Redesigning a helical minibinder against AlgQ

The starting design is a 64-residue minibinder that lays its second and third helices against a helical surface of AlgQ, a bacterial transcriptional regulatory protein.

Target: MHTLLIDDQVHSKALPDLITKLLTARQHSLILFQKLAALQQPSAPAAPVPHLLQRFRQTLVDYMALGLFEVFQALEDQPTDSPYRRARDLAQRGYARIARTTQAALAFHDRYDGDLSKVELAELSADLSQLGEQLAERIELEDRIVAAVRKSCDAIAA

Starting binder: MRRRARRARRELEEVFEEAARAGLPPEFRRIRRFFFKLFRRVEGEFPVFIKLLRLYLARKARRA

Predicted structure:
């Protein structure tokens, strides 16, 4: 008896915290993305692009993994009559978009692994632009899910 | 398509067997259950999620 009640309460309480964790990881990735994009300007001063790039690669993967393995996983585990069922339904309809945007992120991650040649760094501006389009599509879905979770939280508190 | 699905399923089982031998926390059982539910929805995209899972587990193992 205790296990079922505890599991339900933990899932309900955990989703708002998981959303905060996701949005924090997203912000960290977007800050590094913007820094790298700004450094591709012709007038940009010399900067440690390889170091920023490795930090971005790491935070990008962490952000993608948090989304799928913590947020989407918790939504999929929601019971049929959960107050979070709308957010779960949005997530279930979004797996193709999540897969496509994850593939773009992992391709970027792999391309910029290790020591980089001048040729690879010359491609960075175009690769960042293409990745940015995929990030925007993922964020659109995530924001719809976040809004649904927050609406459910408001309804529970009422 | 069926052959690719069987290969992806075997790879996923290997990943979780390796994680279990490494002593990773019980939360990975929830991720394992999630993947078997997900497998039916995104069969063609499943390999990209396995790759992300390997990276995720590798980072968790370093912190443990």
């Amino acid at each position: 008896m205790h296990t079922l009640l505890i599991d339900d309460q933990v899932h309900s309480k955990a989703l708002p915290d998981l959303i905060t964790k996701l949005l924090t990881a997203r912000q960290h990735s977007l800050i590094l993305f913007q820094k790298l994009a700004a450094l591709q300007q012709p007038s940009a001063p010399a900067a440690p692009v390889p170091h920023l790039l490795q930090r971005f690669r790491q935070t990008l993967v962490d952000y993608m993994a948090l989304g799928l393995f913590e947020v989407f996983q918790a939504l999929e585990d929601q019971p049929t009559d959960s107050p979070y069922r709308r957010a779960r339904d949005l997530a279930q309809r979004g797996y193709a978009r999540i897969a496509r945007t994850t593939q773009a992120a992992l391709a970027f991650h792999d391309r910029y692994d290790g020591d980089l040649s001048k040729v690879e760094l010359a491609e960075l501006s175009a690769d960042l632009s293409q990745l940015g389009e995929q990030l925007a599509e993922r964020i659109e879905l995530e924001d719809r899910i976040v809004a649904a979770v927050r609406k459910s939280c408001d309804a529970i508190a009422a | 398509m069926r052959r690719r699905a069987r290969r992806a399923r075997r790879e996923l089982e290997e990943v979780f067997e390796e994680a279990a031998r490494a002593g990773l926390p019980p939360e990975f059982r929830r991720i394992r259950r999630f993947f078997f539910k997900l497998f039916r929805r995104v069969e063609g995209e499943f390999p990209v999620f396995i790759k992300l899972l390997r990276l995720y587990l590798a980072r968790k193992a370093r912190r443990a």

All structures and changes in binding described here are computed; none has been measured.

Binder helix 2 puts I31 and F35 on target F69, and settles F34 among target L68, F72, Q73, E76 and Y95. Helix 3 runs V48, F49, L52, L55 and Y56 along a largely nonpolar stretch including target V61, A65, A99, T102 and L106. In the connecting loop, V42 rests on target Y95. Around the edge, basic binder residues pair with target D62, E76, D77 and D110.

Round 1. Predicted binding after E27R/K37R is on par with that of the starting design. On helix 2, R27 makes a new salt bridge to target E70, while R37 inherits the lysine's bridge to target D77. The extra ion pair may be worth little because it competes with water. The start remains the working design.

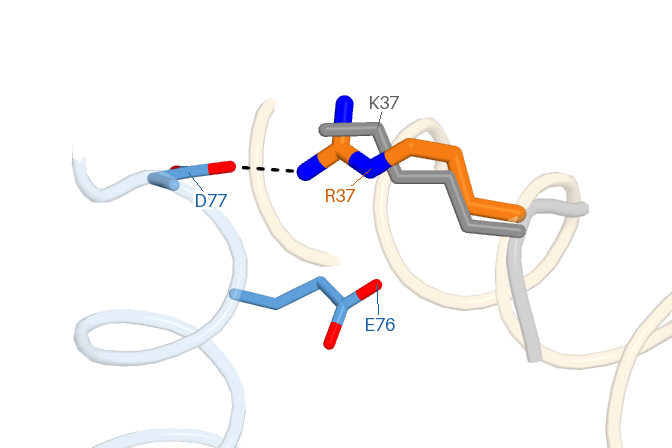
K37R beside target E76 and D77, with the old side chain gray, the new one orange and target residues blue. Only one of the repeated predictions is pictured each time, with dashes for its possible hydrogen bonds; a bond that most other predictions lack is treated as absent in the text.

Round 2. According to the prediction, K37R/K60V makes the binder no better or worse at holding AlgQ. Arginine again keeps the bridge to target D77, and position 60 on helix 3 has no steady contact as lysine or valine. Neither substitution is kept.

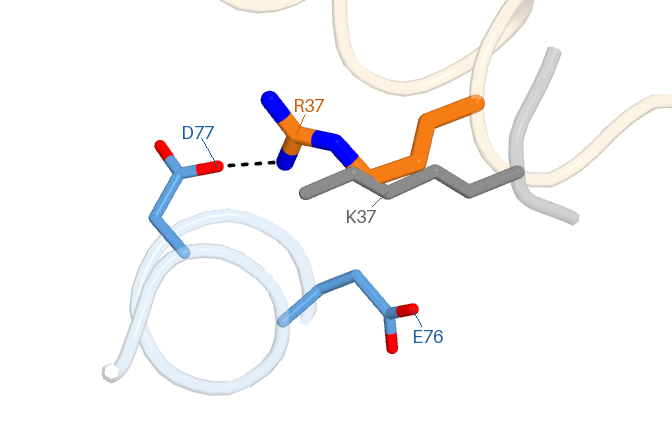
K37R with target E76 and D77.

Round 3. The R30A/K60V variant is predicted to bind about as well as the working design. R30, on helix 2, only grazes target H11, Q73 and D77, and alanine still brushes the last two, so there seems little to lose. V60 again finds no partner, and the working design stands.

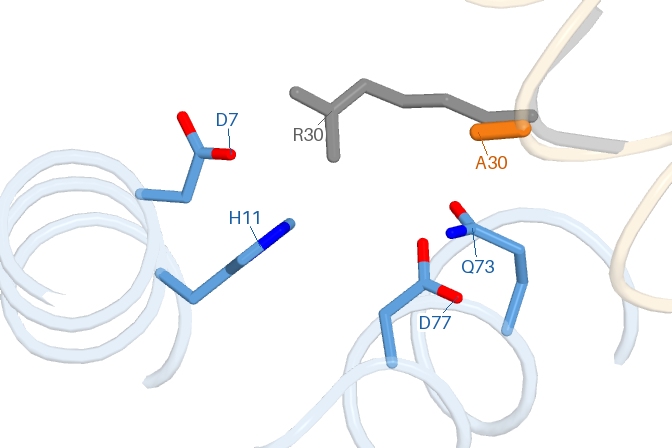
R30A with target D7, H11, Q73 and D77.

Round 4. With F34T/R59A in place, the modelled binder plausibly binds worse. Small, polar threonine gives up the ring's packing against target L68, F72, Q73, E76 and Y95. On helix 3, alanine removes the salt bridge to target D62, and the bridge from binder R33 to target D77 also goes. The emptied pocket is the likelier cost, though the substitutions are not tested apart. Both are dropped.

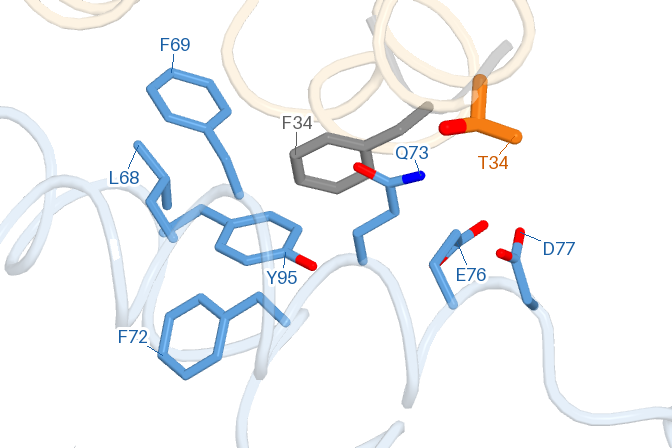
F34T with target L68, F69, F72, Q73, E76, D77 and Y95.

Round 5. Computed binding after V42H/E45L is better than that of the working design. In the loop, histidine stays on target Y95. At the start of helix 3, glutamate touched only target A99, whereas leucine covers Y95, A96 and A99, although binder R41 loses its packing on target Q92 and Y95. A hydrocarbon side chain probably suits this nonpolar patch better than a carboxylate. The pair enters the working design.

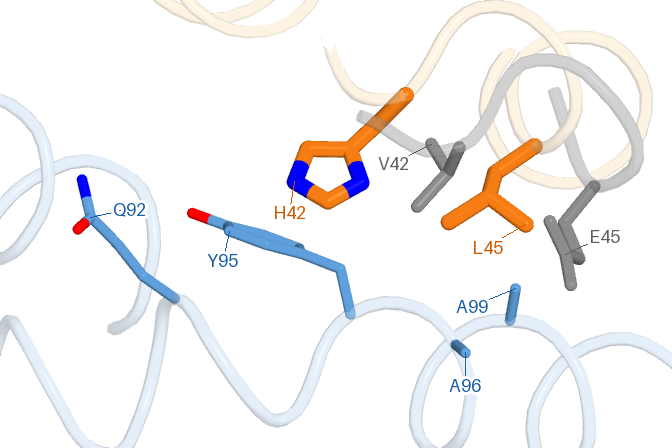
V42H/E45L with target Q92, Y95, A96 and A99.

Round 6. R41H/L53F leaves the predicted hold on AlgQ about the same. R41, late in helix 2, only skims target Q92 here, and histidine makes no steady contact. On helix 3, F53 lies against target F69 as leucine did, finding no new partner for its ring. Neither is retained.

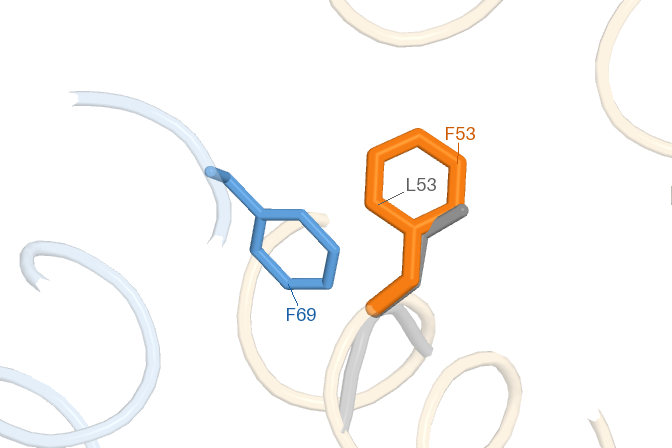
L53F with target F69.

Round 7. The L55F/Y56I variant is expected to bind about as well. On helix 3, F55 adds target L106 to the leucine's contacts with V61 and H109, and I56 preserves the tyrosine's packing on target A65 and F69. Both sites appear to accept another bulky hydrophobe. The working design is unchanged.

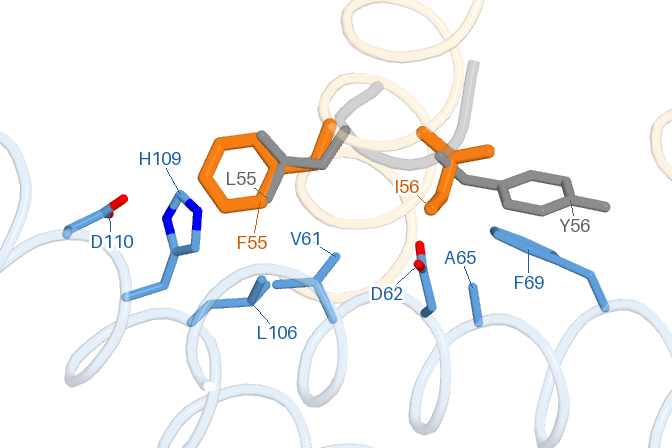
L55F/Y56I with target V61, D62, A65, F69, L106, H109 and D110.

Round 8. With E27R/F35M, the binder plausibly binds better in the model. R27 has no steady contact this time, and M35 sits on target F69 as phenylalanine did. Binder Y56 gains a hydrogen bond to target E70, while L45 slips off target A96. Flexible methionine may fit F69 more comfortably, and arginine may suit the acidic surroundings, but the contacts do not settle the cause. Both are carried forward.

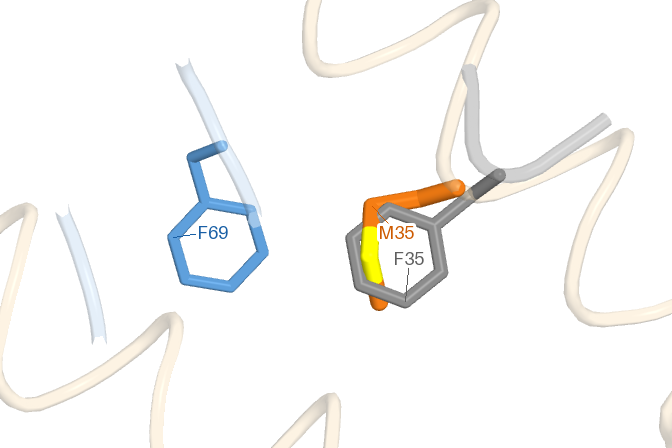
F35M with target F69.

Round 9. Predicted binding after R30A/R41Q matches that of the working design. Position 30 stays marginal. R41, which bridges to target E76 in this model, becomes a glutamine that hardly reaches it. Binder K37 picks up a bridge to E76, perhaps compensating, while R33 loses its bridge to target D77. The pair is set aside.

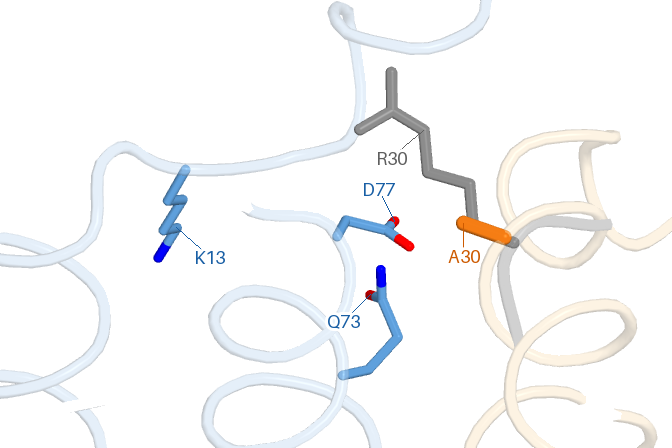
R30A with target K13, Q73 and D77.

Round 10. According to the prediction, F49I/K51Q weakens the hold on AlgQ. On helix 3, F49 spans target L68, Y95 and A99; the shorter isoleucine keeps L68 and touches F69 but leaves the other two. Q51 stays on target L106 but trades the salt bridge to D110 for a hydrogen bond. Either loss could matter, and both substitutions are discarded.

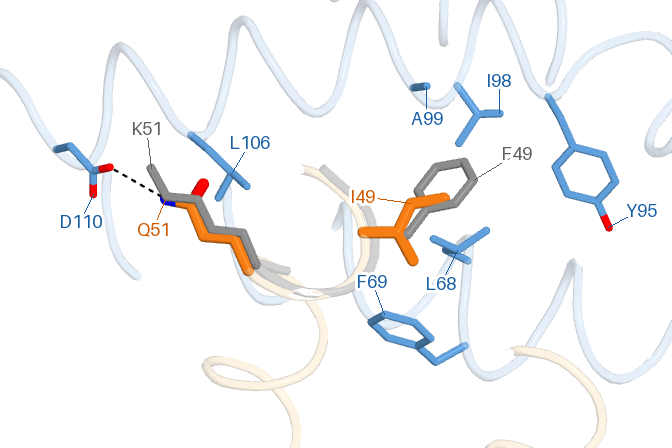
F49I/K51Q with target L68, F69, Y95, I98, A99, L106 and D110.

Round 11. The H42V/K51R variant is computed to bind about as well. Valine still rests on target Y95, and arginine keeps both the packing on target L106 and the bridge to D110. That histidine can be reverted hints that L45 supplied the gain in round 5, although K51R clouds the comparison. Neither is adopted.

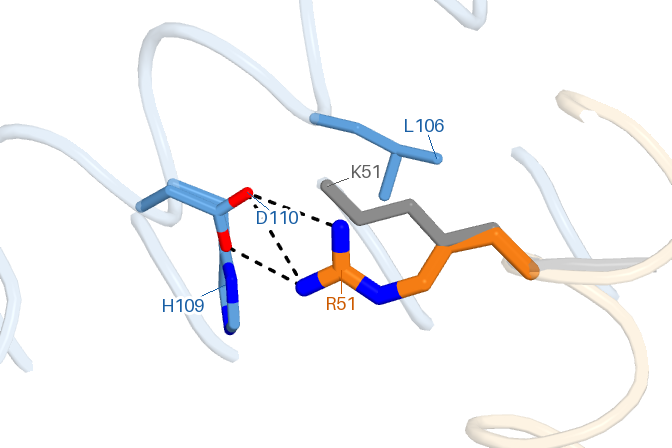
K51R with target L106, H109 and D110.

Round 12. With L38R/F49M in place, the model suggests worse binding. R38, on helix 2, still contacts target Y95 but brings a charge to the hydrophobic core. M49 touches target A99 and T102 and abandons L68 and Y95. Both replacements of F49 thus lose Y95, suggesting that the ring matters, though each comes with another substitution. The working design stays.

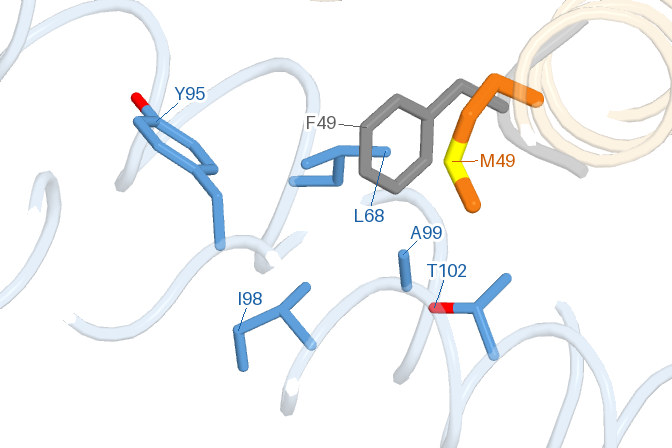
F49M with target L68, Y95, I98, A99 and T102.

Round 13. Modelled binding after R30E/R62A is level with that of the working design. E30 merely brushes target K13, Q73 and D77, and binder position 62, near the end of helix 3, has no steady contact before or after. Even charge reversal seems tolerated this far out. Neither is kept.

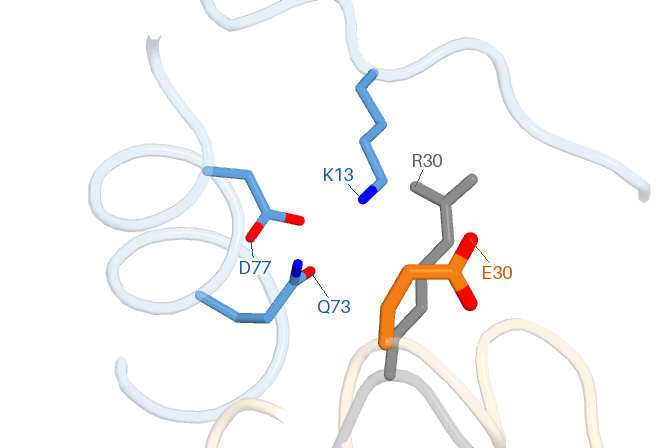
R30E with target K13, Q73 and D77.

Round 14. H42N/K51R is predicted to make the hold neither better nor worse. Asparagine maintains the loop's contact with target Y95, and arginine again reproduces the lysine's contacts with target L106 and D110. With the same partners engaged, the pair offers nothing evident and is left out.

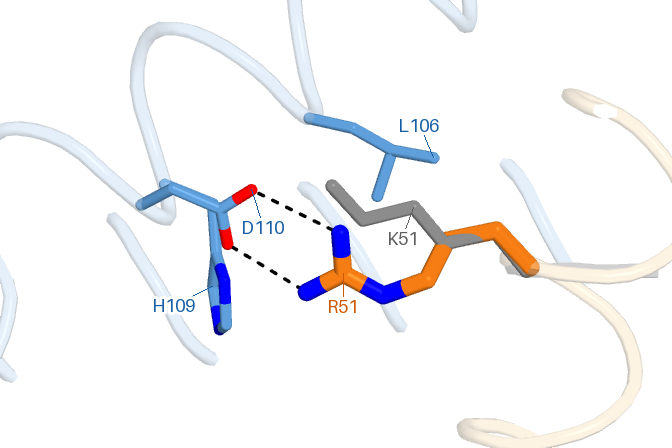
K51R with target L106, H109 and D110.

Round 15. The L45Y/L55F variant binds about as well in the prediction. Y45 adds target A96 to the leucine's Y95 and A99, and F55 again reaches target L106. Binder K60 also bridges to target E70. Why these additions bring no gain is unclear, and the working design stands.

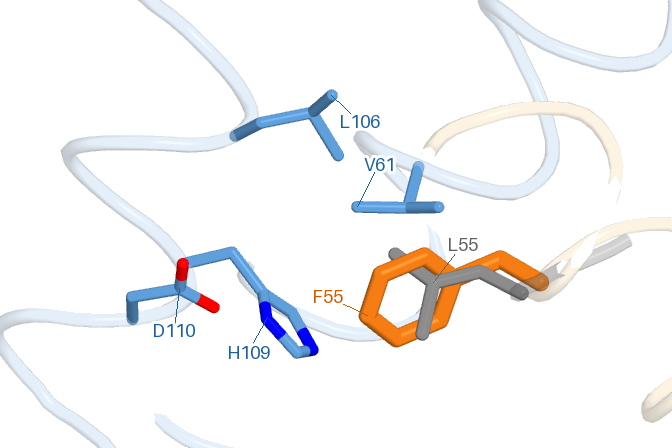
L55F with target V61, L106, H109 and D110.

Round 16. With H42L/L45F, the computed binder plausibly binds better. L42 extends the loop's contact from target Y95 to A96, while F45 leaves Y95 to lie on A99 and R100. Binder L38 also reaches target L68. The two hydrophobes seem to share the patch, covering more of it together, though neither can be credited alone. Both join the working design.

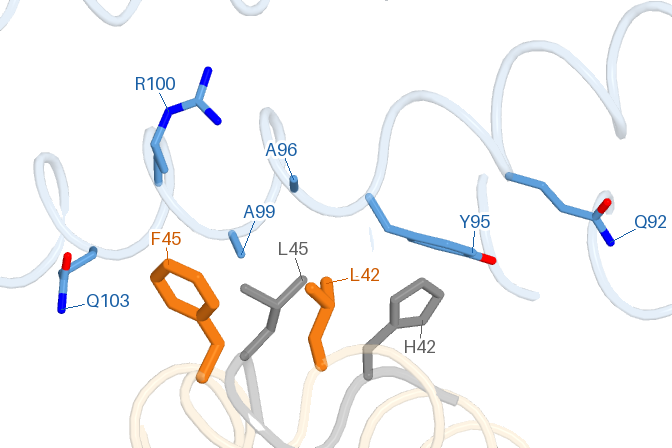
H42L/L45F with target Q92, Y95, A96, A99, R100 and Q103.

Round 17. Predicted binding after K37R/K51R is comparable to that of the working design. K37 only leans on target E76, whereas arginine also bridges to E76 and D77. R51 keeps target L106 and D110, and binder L55 loses target H109. Added ion pairs again bring no apparent benefit, and both lysines stay.

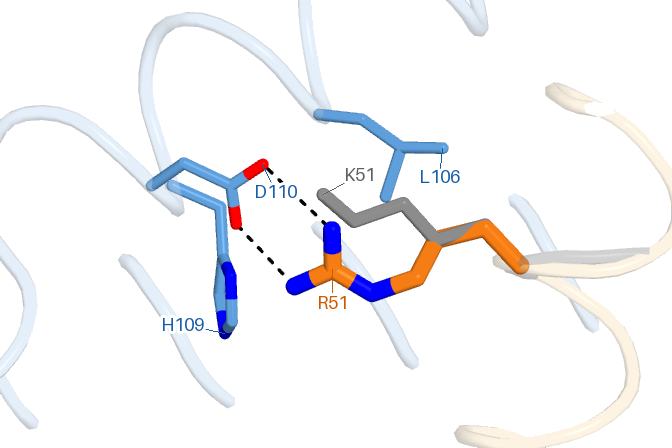
K51R with target L106, H109 and D110.

Round 18. According to the prediction, K37R/R41Q leaves the hold essentially unchanged. R37 bridges to target E76 and D77 and hydrogen-bonds to the E76 backbone. Q41 keeps target Y95 but gives up the arginine's E76 bridge and Q92 packing. The gains and losses may offset each other, and neither substitution is taken.

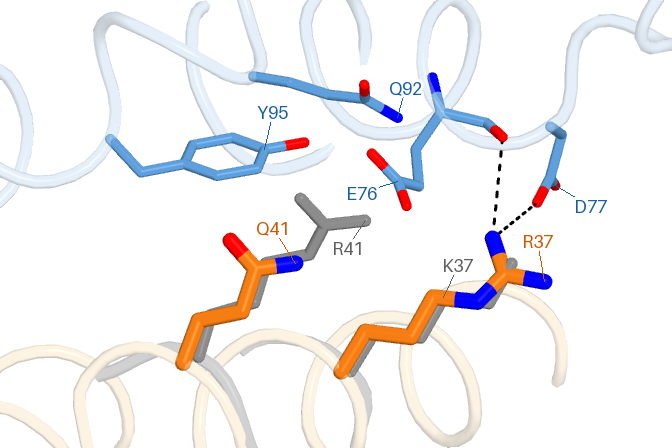
K37R/R41Q with target E76, D77, Q92 and Y95.

The best design overall comes from round 16 and differs from the start by E27R/F35M/V42L/E45F. It is predicted to bind far better than the start, with a confidently modelled interface.

Final binder: MRRRARRARRELEEVFEEAARAGLPPRFRRIRRFMFKLFRRLEGFFPVFIKLLRLYLARKARRA

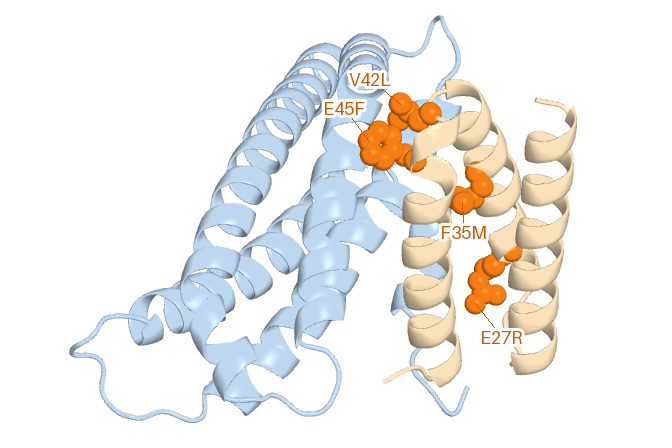
The final complex, with the target pale blue, the binder pale orange and side chains that differ from the start as orange spheres.

The predictions favor a continuous hydrophobic face against AlgQ. Binder F34 and F49 appear to anchor it around target L68, with L38 beside them on Y95 and L52 spanning the surface from M64 to L106. Target F69 is covered by binder I31, M35, L53 and Y56, with methionine at 35 favored in combination with R27. The patch from target Y95 to R100 prefers nonpolar partners, best supplied here by leucine at 42 with phenylalanine at 45.

At the rim, the favored designs keep binder R59 opposite target D62 and a basic residue at 51 opposite D110. Lysine and arginine seem interchangeable at 37 and 51, positions 30, 41, 60 and 62 tolerate change, and extra salt bridges do not reliably improve predicted binding. The substitutions to avoid, with the caveat that each was tried in a pair, are those that remove the rings at 34 or 49, put a charge at 38, or neutralize 51 or 59.